Target, a Dabb family protein from Bacteroidales: MINHIVMFSLKGTDDERKEYAGRFRDAILSLPEKIPGLKGVDVHLNENPCENYDLMIHARFDSHEDLVTYSLHPDHLEAVGVIKTVIDSRACIDYNTED

Starting binder, a 93-residue minibinder: SREAAKRRLVLRFIRIAVPAAPDIPADEIDELIEALEKDPDKYDEIFERAAAIVLRYLKARVNGDPFFVEMIEEALEELVAYFKREIERIERQ

Modelled complex:
């Protein structure tokens, strides 16, 4: 199983960042119904005001091909569009697990 | 055979990438498949042609928006790199 973990920090006031993060989370959570090969996705918002990132996405795939299909999918691009003007930074790791 | 395995990988790449760009004319896809059938040893060239076609139509679909173009280019580069590593694996066997 391929695990795709992405974190974003956003621009704006605390209220603006929470609003964008919530909209982005809802858009991302809608994708498993629309994107074949997205085996599952979890999204969590940061609750520690001392940390700099606003949200984390954990997406799971059976293959690298499914990960790339997700990355190119029009509905995924539209979801990213929710935060596109307010992204401050992005960090990503990919790793395999046996399950 | 090694040739058959490489041909299947190129066809798999086309099957993954082309549906993301539904505006690609069918004759451009047919030309790629025919080229692969006639000269399987040109796998790298055919990969690059397929990726370039997909990229051109995806750029048009997002109206050239630089943000989405960068995302598309990164994803296609990852896919191409993945398939090139798979071809290298077959050649080493």
């Amino acid at each position: 199983m391929i695990n795709h973990i992405v974190m974003f920090s956003l621009k704006g006031t605390d209220d603006e960042r929470k609003e964008y993060a919530g909209r982005f989370r809802d858009a991302i959570l809608s994708l498993p119904e629309k994107i074949p090969g997205l085996k599952g996705v979890d999204v969590h918002l940061n609750e520690n005001p001392c940390e700099n990132y606003d949200l984390m996405i954990h997406a799971r795939f059976d293959s690298h091909e499914d990960l790339v299909t997700y990355s190119l999918h029009p509905d995924h691009l539209e979801a990213v569009g929710v935060i596109k003007t307010v992204i401050d930074s992005r960090a990503c790791i990919d790793y395999n697990t046996e399950d | 055979s090694r040739e058959a395995a490489k041909r299947r990988l190129v066809l798999r790449f086309i099957r993954i990438a082309v549906p993301a760009a539904p505006d690609i004319p069918a004759d451009e896809i047919d030309e790629l498949i025919e080229a692969l059938e006639k000269d399987p040893d040109k796998y790298d060239e055919i990969f690059e042609r397929a990726a370039a076609i997909v990229l051109r139509y995806l750029k048009a679909r997002v109206n050239g928006d630089p943000f989405f173009v960068e995302m598309i280019e990164e994803a296609l580069e990852e896919l191409v790199a993945y398939f090139k590593r798979e071809i290298e694996r077959i050649e080493r066997q």

The site is a mostly helical face of the target, running from H64 to K84, with loop residue I87 and strand residue R90 alongside. The binder meets it mainly through helix 4, with help from helix 1. All structures and edit effects here are inferred computationally, not measured.

## Variant 1: R12I, L58I

Binder R12 (helix 1) forms a salt bridge with target E65, and L58 (helix 3) grazes target L72. Introduced into the binder, these edits compromise predicted affinity. No reliable pose emerges. Lost charge pairing or the altered branching at 58 could be responsible.

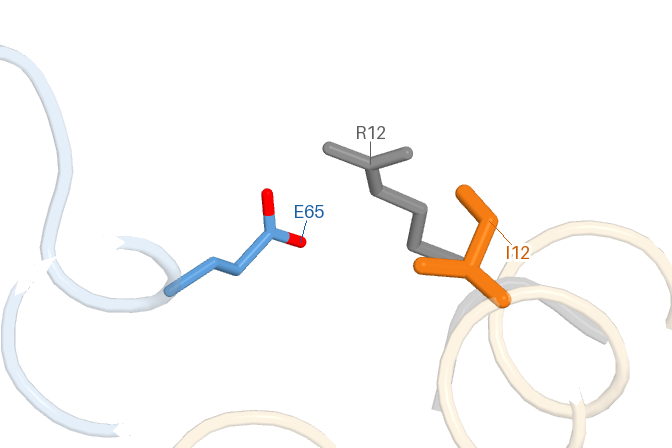
R12I near target E65, overlaid on the earlier pose, with the old side chain gray, the new orange and target residues blue. Each close-up shows one of several predicted models, with close polar atoms joined by dashes; the text goes by what most predictions agree on, which may be fewer bonds.

## Variant 2: L58A, I72T

Binder L58 brushes target L72, and I72 (helix 4) brushes target L72 and L77. The edits render the binder less potent in the prediction. Its placement becomes uncertain, perhaps because both remove nonpolar bulk near the target's leucines.

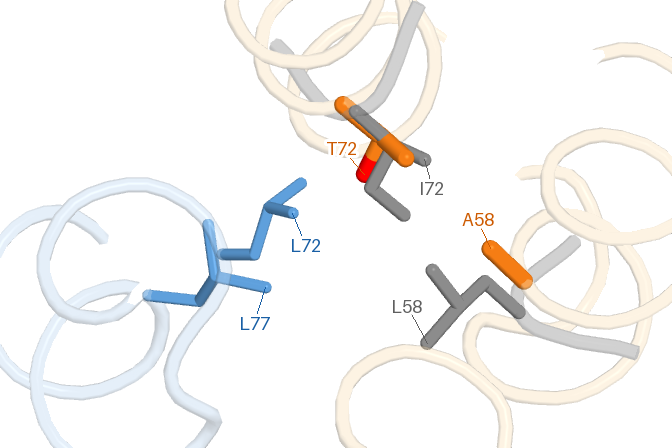
I72T and L58A with target L72 and L77.

## Variant 3: R12N, I72E

These edits replace the binder's salt bridge to target E65 and its light contact with target L72 and L77. Predicted binding is about flat, and neither edit is kept. N12 has no stable partner, but binder E72 and L58 pack against target L72, and R61 against target P74. The bridge is either dispensable or offset by this packing.

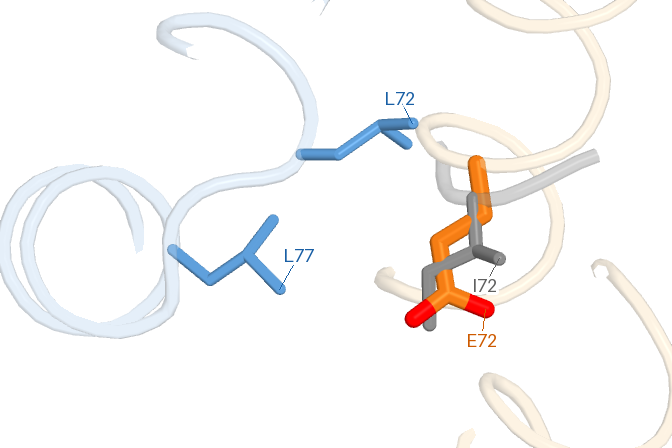
I72E with target L72 and L77.

## Variant 4: L58Q, F68R

Binder L58 skims target L72, while F68 (helix 4) rests on target L77 and K84. The variant is predicted to bind far more loosely, and no dependable pose is found. Both edits put polar groups by nonpolar surface, and R68 may also repel target K84.

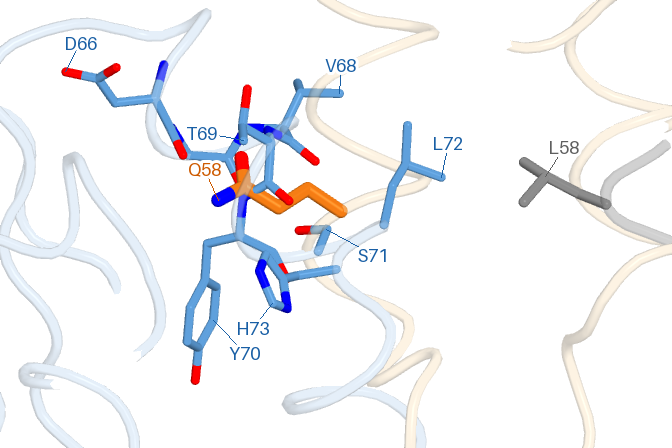
L58Q overlaid on the earlier pose, with target D66 through H73.

## Variant 5: E78F, F83L

On helix 4, binder E78 only grazes target H64, and F83 target E65. Following these edits, the binder is predicted to bind more strongly, and this becomes the working design. F78 packs against target H64 and V68, while L83 stays peripheral. Binder F68 gains target V80, and M71 loses target L77. The new ring covering nonpolar surface is a plausible cause, though it is not tested alone.

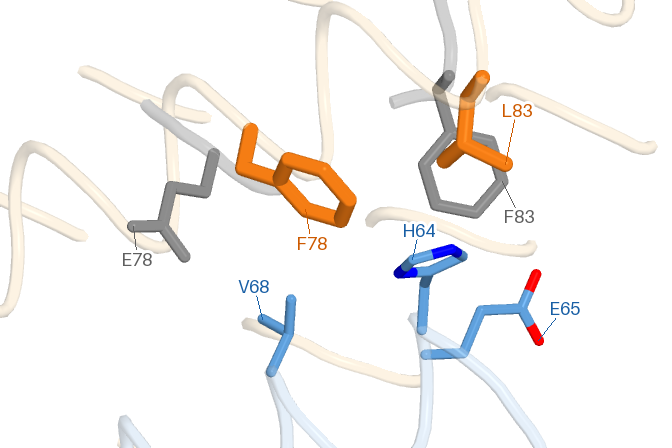
E78F and F83L with target H64, E65 and V68.

## Variant 6: A17E, R61N

Binder A17 (helix 1) lightly touches target L72, and R61 (helix 3) target P74. With these edits, the modelled hold loosens sharply. The pose is unresolved. A carboxylate may sit poorly near target L72 and E65, and asparagine lacks arginine's reach.

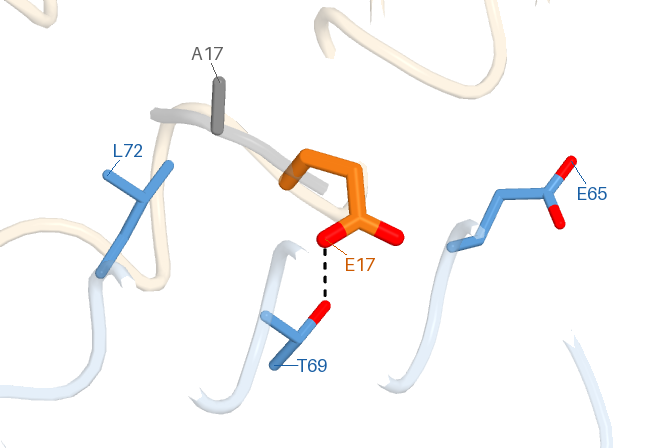
A17E with target E65, T69 and L72.

## Variant 7: A17K, F67L

Binder A17 borders target L72, and F67 (helix 4) lies against target V80 and I87. Together, the edits severely compromise predicted affinity, leaving no trustworthy pose. Position 17 may have little room for a long charged residue, or leucine may underfill the ring's place.

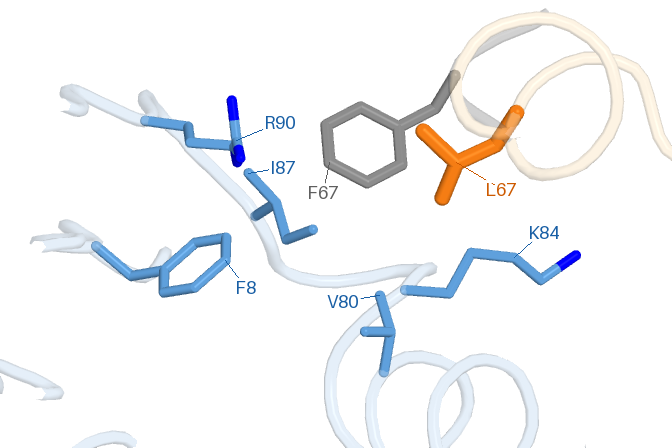
F67L with target V80, K84 and I87.

## Variant 8: F67Y, A75P

Binder F67 contacts target V80 and I87, and A75 (helix 4) contacts target L72. The pair renders the binder less potent in the prediction. Y67 keeps only I87, P75 shifts to target V68 and S71, and binder L76 gains target L72. The hydroxyl may displace the ring, and proline probably strains the helix.

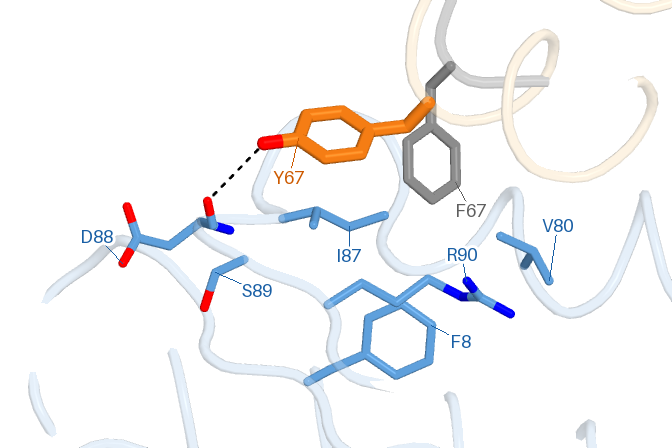
F67Y with target F8, V80 and I87.

## Variant 9: A75K, Y82H

On helix 4, binder A75 sits against target L72, and Y82 against target H64. Predicted binding goes up, and this becomes the working design. K75 spans target S71 and L72, despite the like charge of target R90 nearby. H82 keeps H64 and hydrogen-bonds to target E65. Either the wider packing or the new bond could explain the gain.

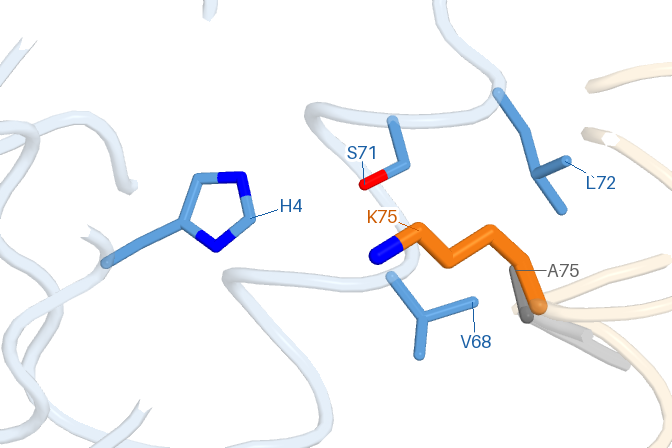
A75K with target V68, S71 and L72.

## Variant 10: K75R, L83I

Binder K75 lies along target S71 and L72, near R90, and L83 skims target E65. This variant is expected to bind much more loosely. R75 keeps the same neighbours, I83 has no lasting contact, and binder R61 gains target P74. These small shifts do not explain the drop, though arginine's bulkier head may be less welcome beside R90.

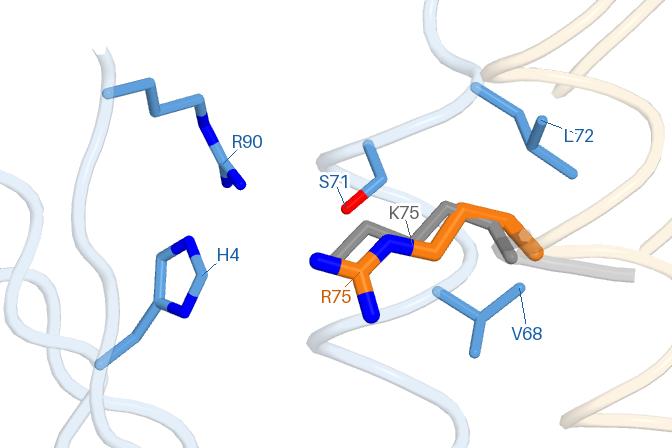
K75R with target S71, L72 and R90.

## Variant 11: V10G, F78K

Binder V10 (helix 1) has no regular target contact, while F78 covers target H64 and V68. Following these edits, predicted binding is far weaker. Neither new residue engages the target. Binder D65 stops packing against target K84, although R61 and L76 gain contacts. Losing the ring probably matters, and glycine may also destabilize helix 1.

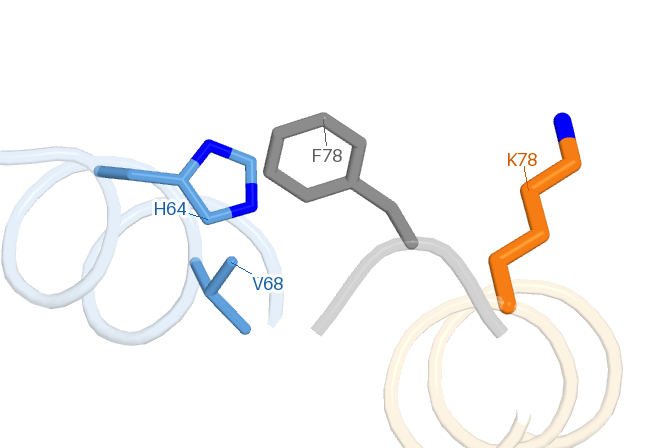
F78K with target H64 and V68.

## Variant 12: R12Y, F68T

Binder R12 packs and pairs with target E65, and F68 spans target L77, V80 and K84. With these edits, the predicted hold loosens greatly, and no convincing pose remains. Since variant 3 tolerates losing R12, suspicion falls on threonine being too small to replace F68, though tyrosine at 12 could contribute.

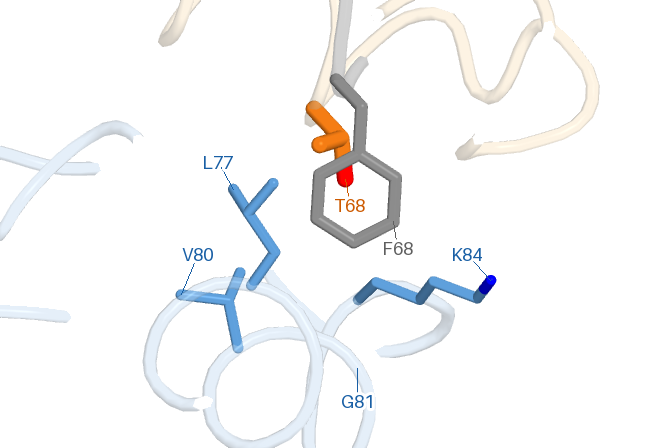
F68T with target L77, V80 and K84.

## Variant 13: I16F, A20K

On helix 1, binder I16 meets target E65, and A20 meets target L72. The edits compromise predicted affinity. F16 spreads over target E65, D66 and T69, while K20 trades L72 for T69. Binder L58, R61 and L76 gain packing, but R12 and D65 lose some. A large ring may suit this acidic patch poorly.

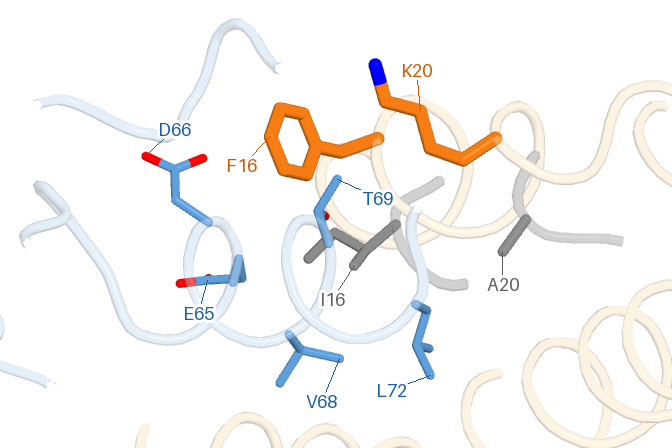
I16F and A20K with target E65, D66, T69 and L72.

## Variant 14: A20V, M71F

Binder A20 touches target L72, and M71 (helix 4) touches target L77. The edits render the binder far more potent in the prediction, making this the working design. V20 reaches target T69 and L72, and F71 covers target S71, L72 and L77. Binder P19, L58 and R61 gain packing on target T69, L72 and P74 respectively, while D65 loses packing on target K84. Together, the new side chains appear to enclose L72 more fully.

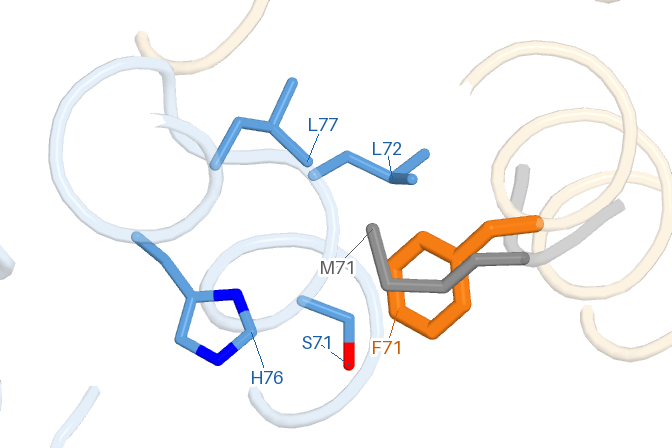
M71F with target S71, L72, H76 and L77.

## Variant 15: P19K, K42R

Binder P19 (helix 1) rests on target T69, while loop residue K42 has no consistent target contact. Predicted binding goes down. K19 still meets T69 and R42 stays uninvolved, but binder L79 loses target H64. Proline may help position helix 1, though the contacts explain little.

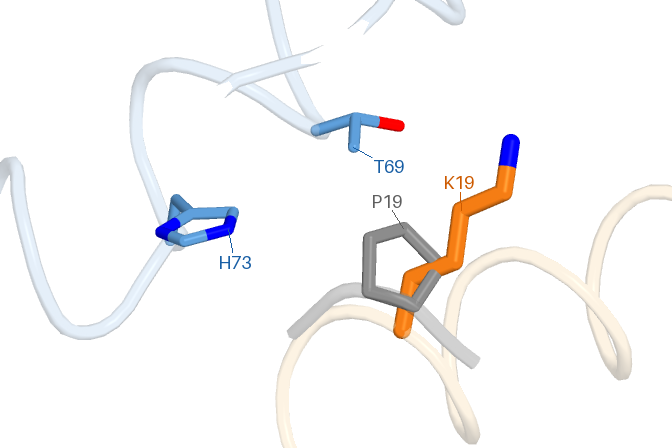
P19K with target T69 and H73.

## Variant 16: I16V, K75D

Binder I16 contacts target E65, and K75 contacts target S71 and L72, close to R90. The variant is predicted to bind more loosely. V16 touches target E65 and T69, D75 hydrogen-bonds to S71 and keeps L72, and binder L79 loses target H64. Relieving the like-charge pairing brings no net gain here, perhaps because both residues are shorter.

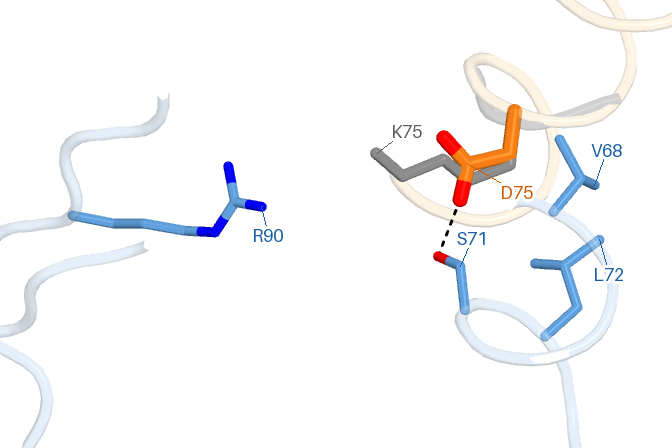
K75D with target S71, L72 and R90.

## Variant 17: R61Q, K75R

Binder R61 leans on target P74, and K75 on target S71 and L72. Following these edits, modelled binding is much weaker. Q61 only grazes P74, R75 stays near target R90, and binder P19 and L79 lose target T69 and H64 respectively. Both variants carrying K75R drop steeply, which implicates it without isolating it.

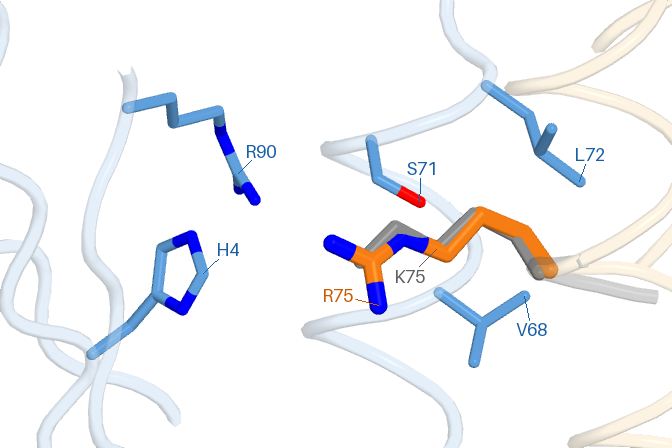
K75R with target V68, S71, L72 and R90.

## What the target favors

The best design is variant 14, which carries A20V, M71F, A75K, E78F, Y82H and F83L. Its pose is confident, and its predicted binding is far stronger than that of the starting binder.

Its sequence: SREAAKRRLVLRFIRIAVPVAPDIPADEIDELIEALEKDPDKYDEIFERAAAIVLRYLKARVNGDPFFVEFIEEKLEFLVAHLKREIERIERQ

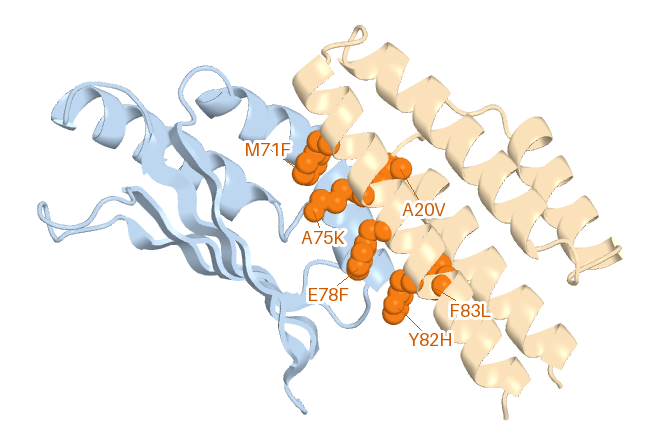
The final complex, with the target pale blue, the binder pale orange and side chains that differ from the start as orange spheres.

The predictions favor broad nonpolar packing along helix 4, although paired edits leave individual contributions uncertain. Target L72 is the hub, surrounded by binder V20, L58, F71, I72, K75 and L76. Phenylalanines at binder 67 and 68 cover target L77, V80, K84 and I87, while F78, L79 and H82 cover the end around target H64 and V68.

At the edges, the favored design keeps binder I16 by target E65, P19 on target T69 and R61 on target P74. Binder R12 and D65 form salt bridges with target E65 and K84, though the first appears replaceable.

The predictions argue against replacing the rings at binder 67, 68 or 78, changing L58, placing charge at 17, or putting proline, arginine or aspartate at 75, where lysine fares best.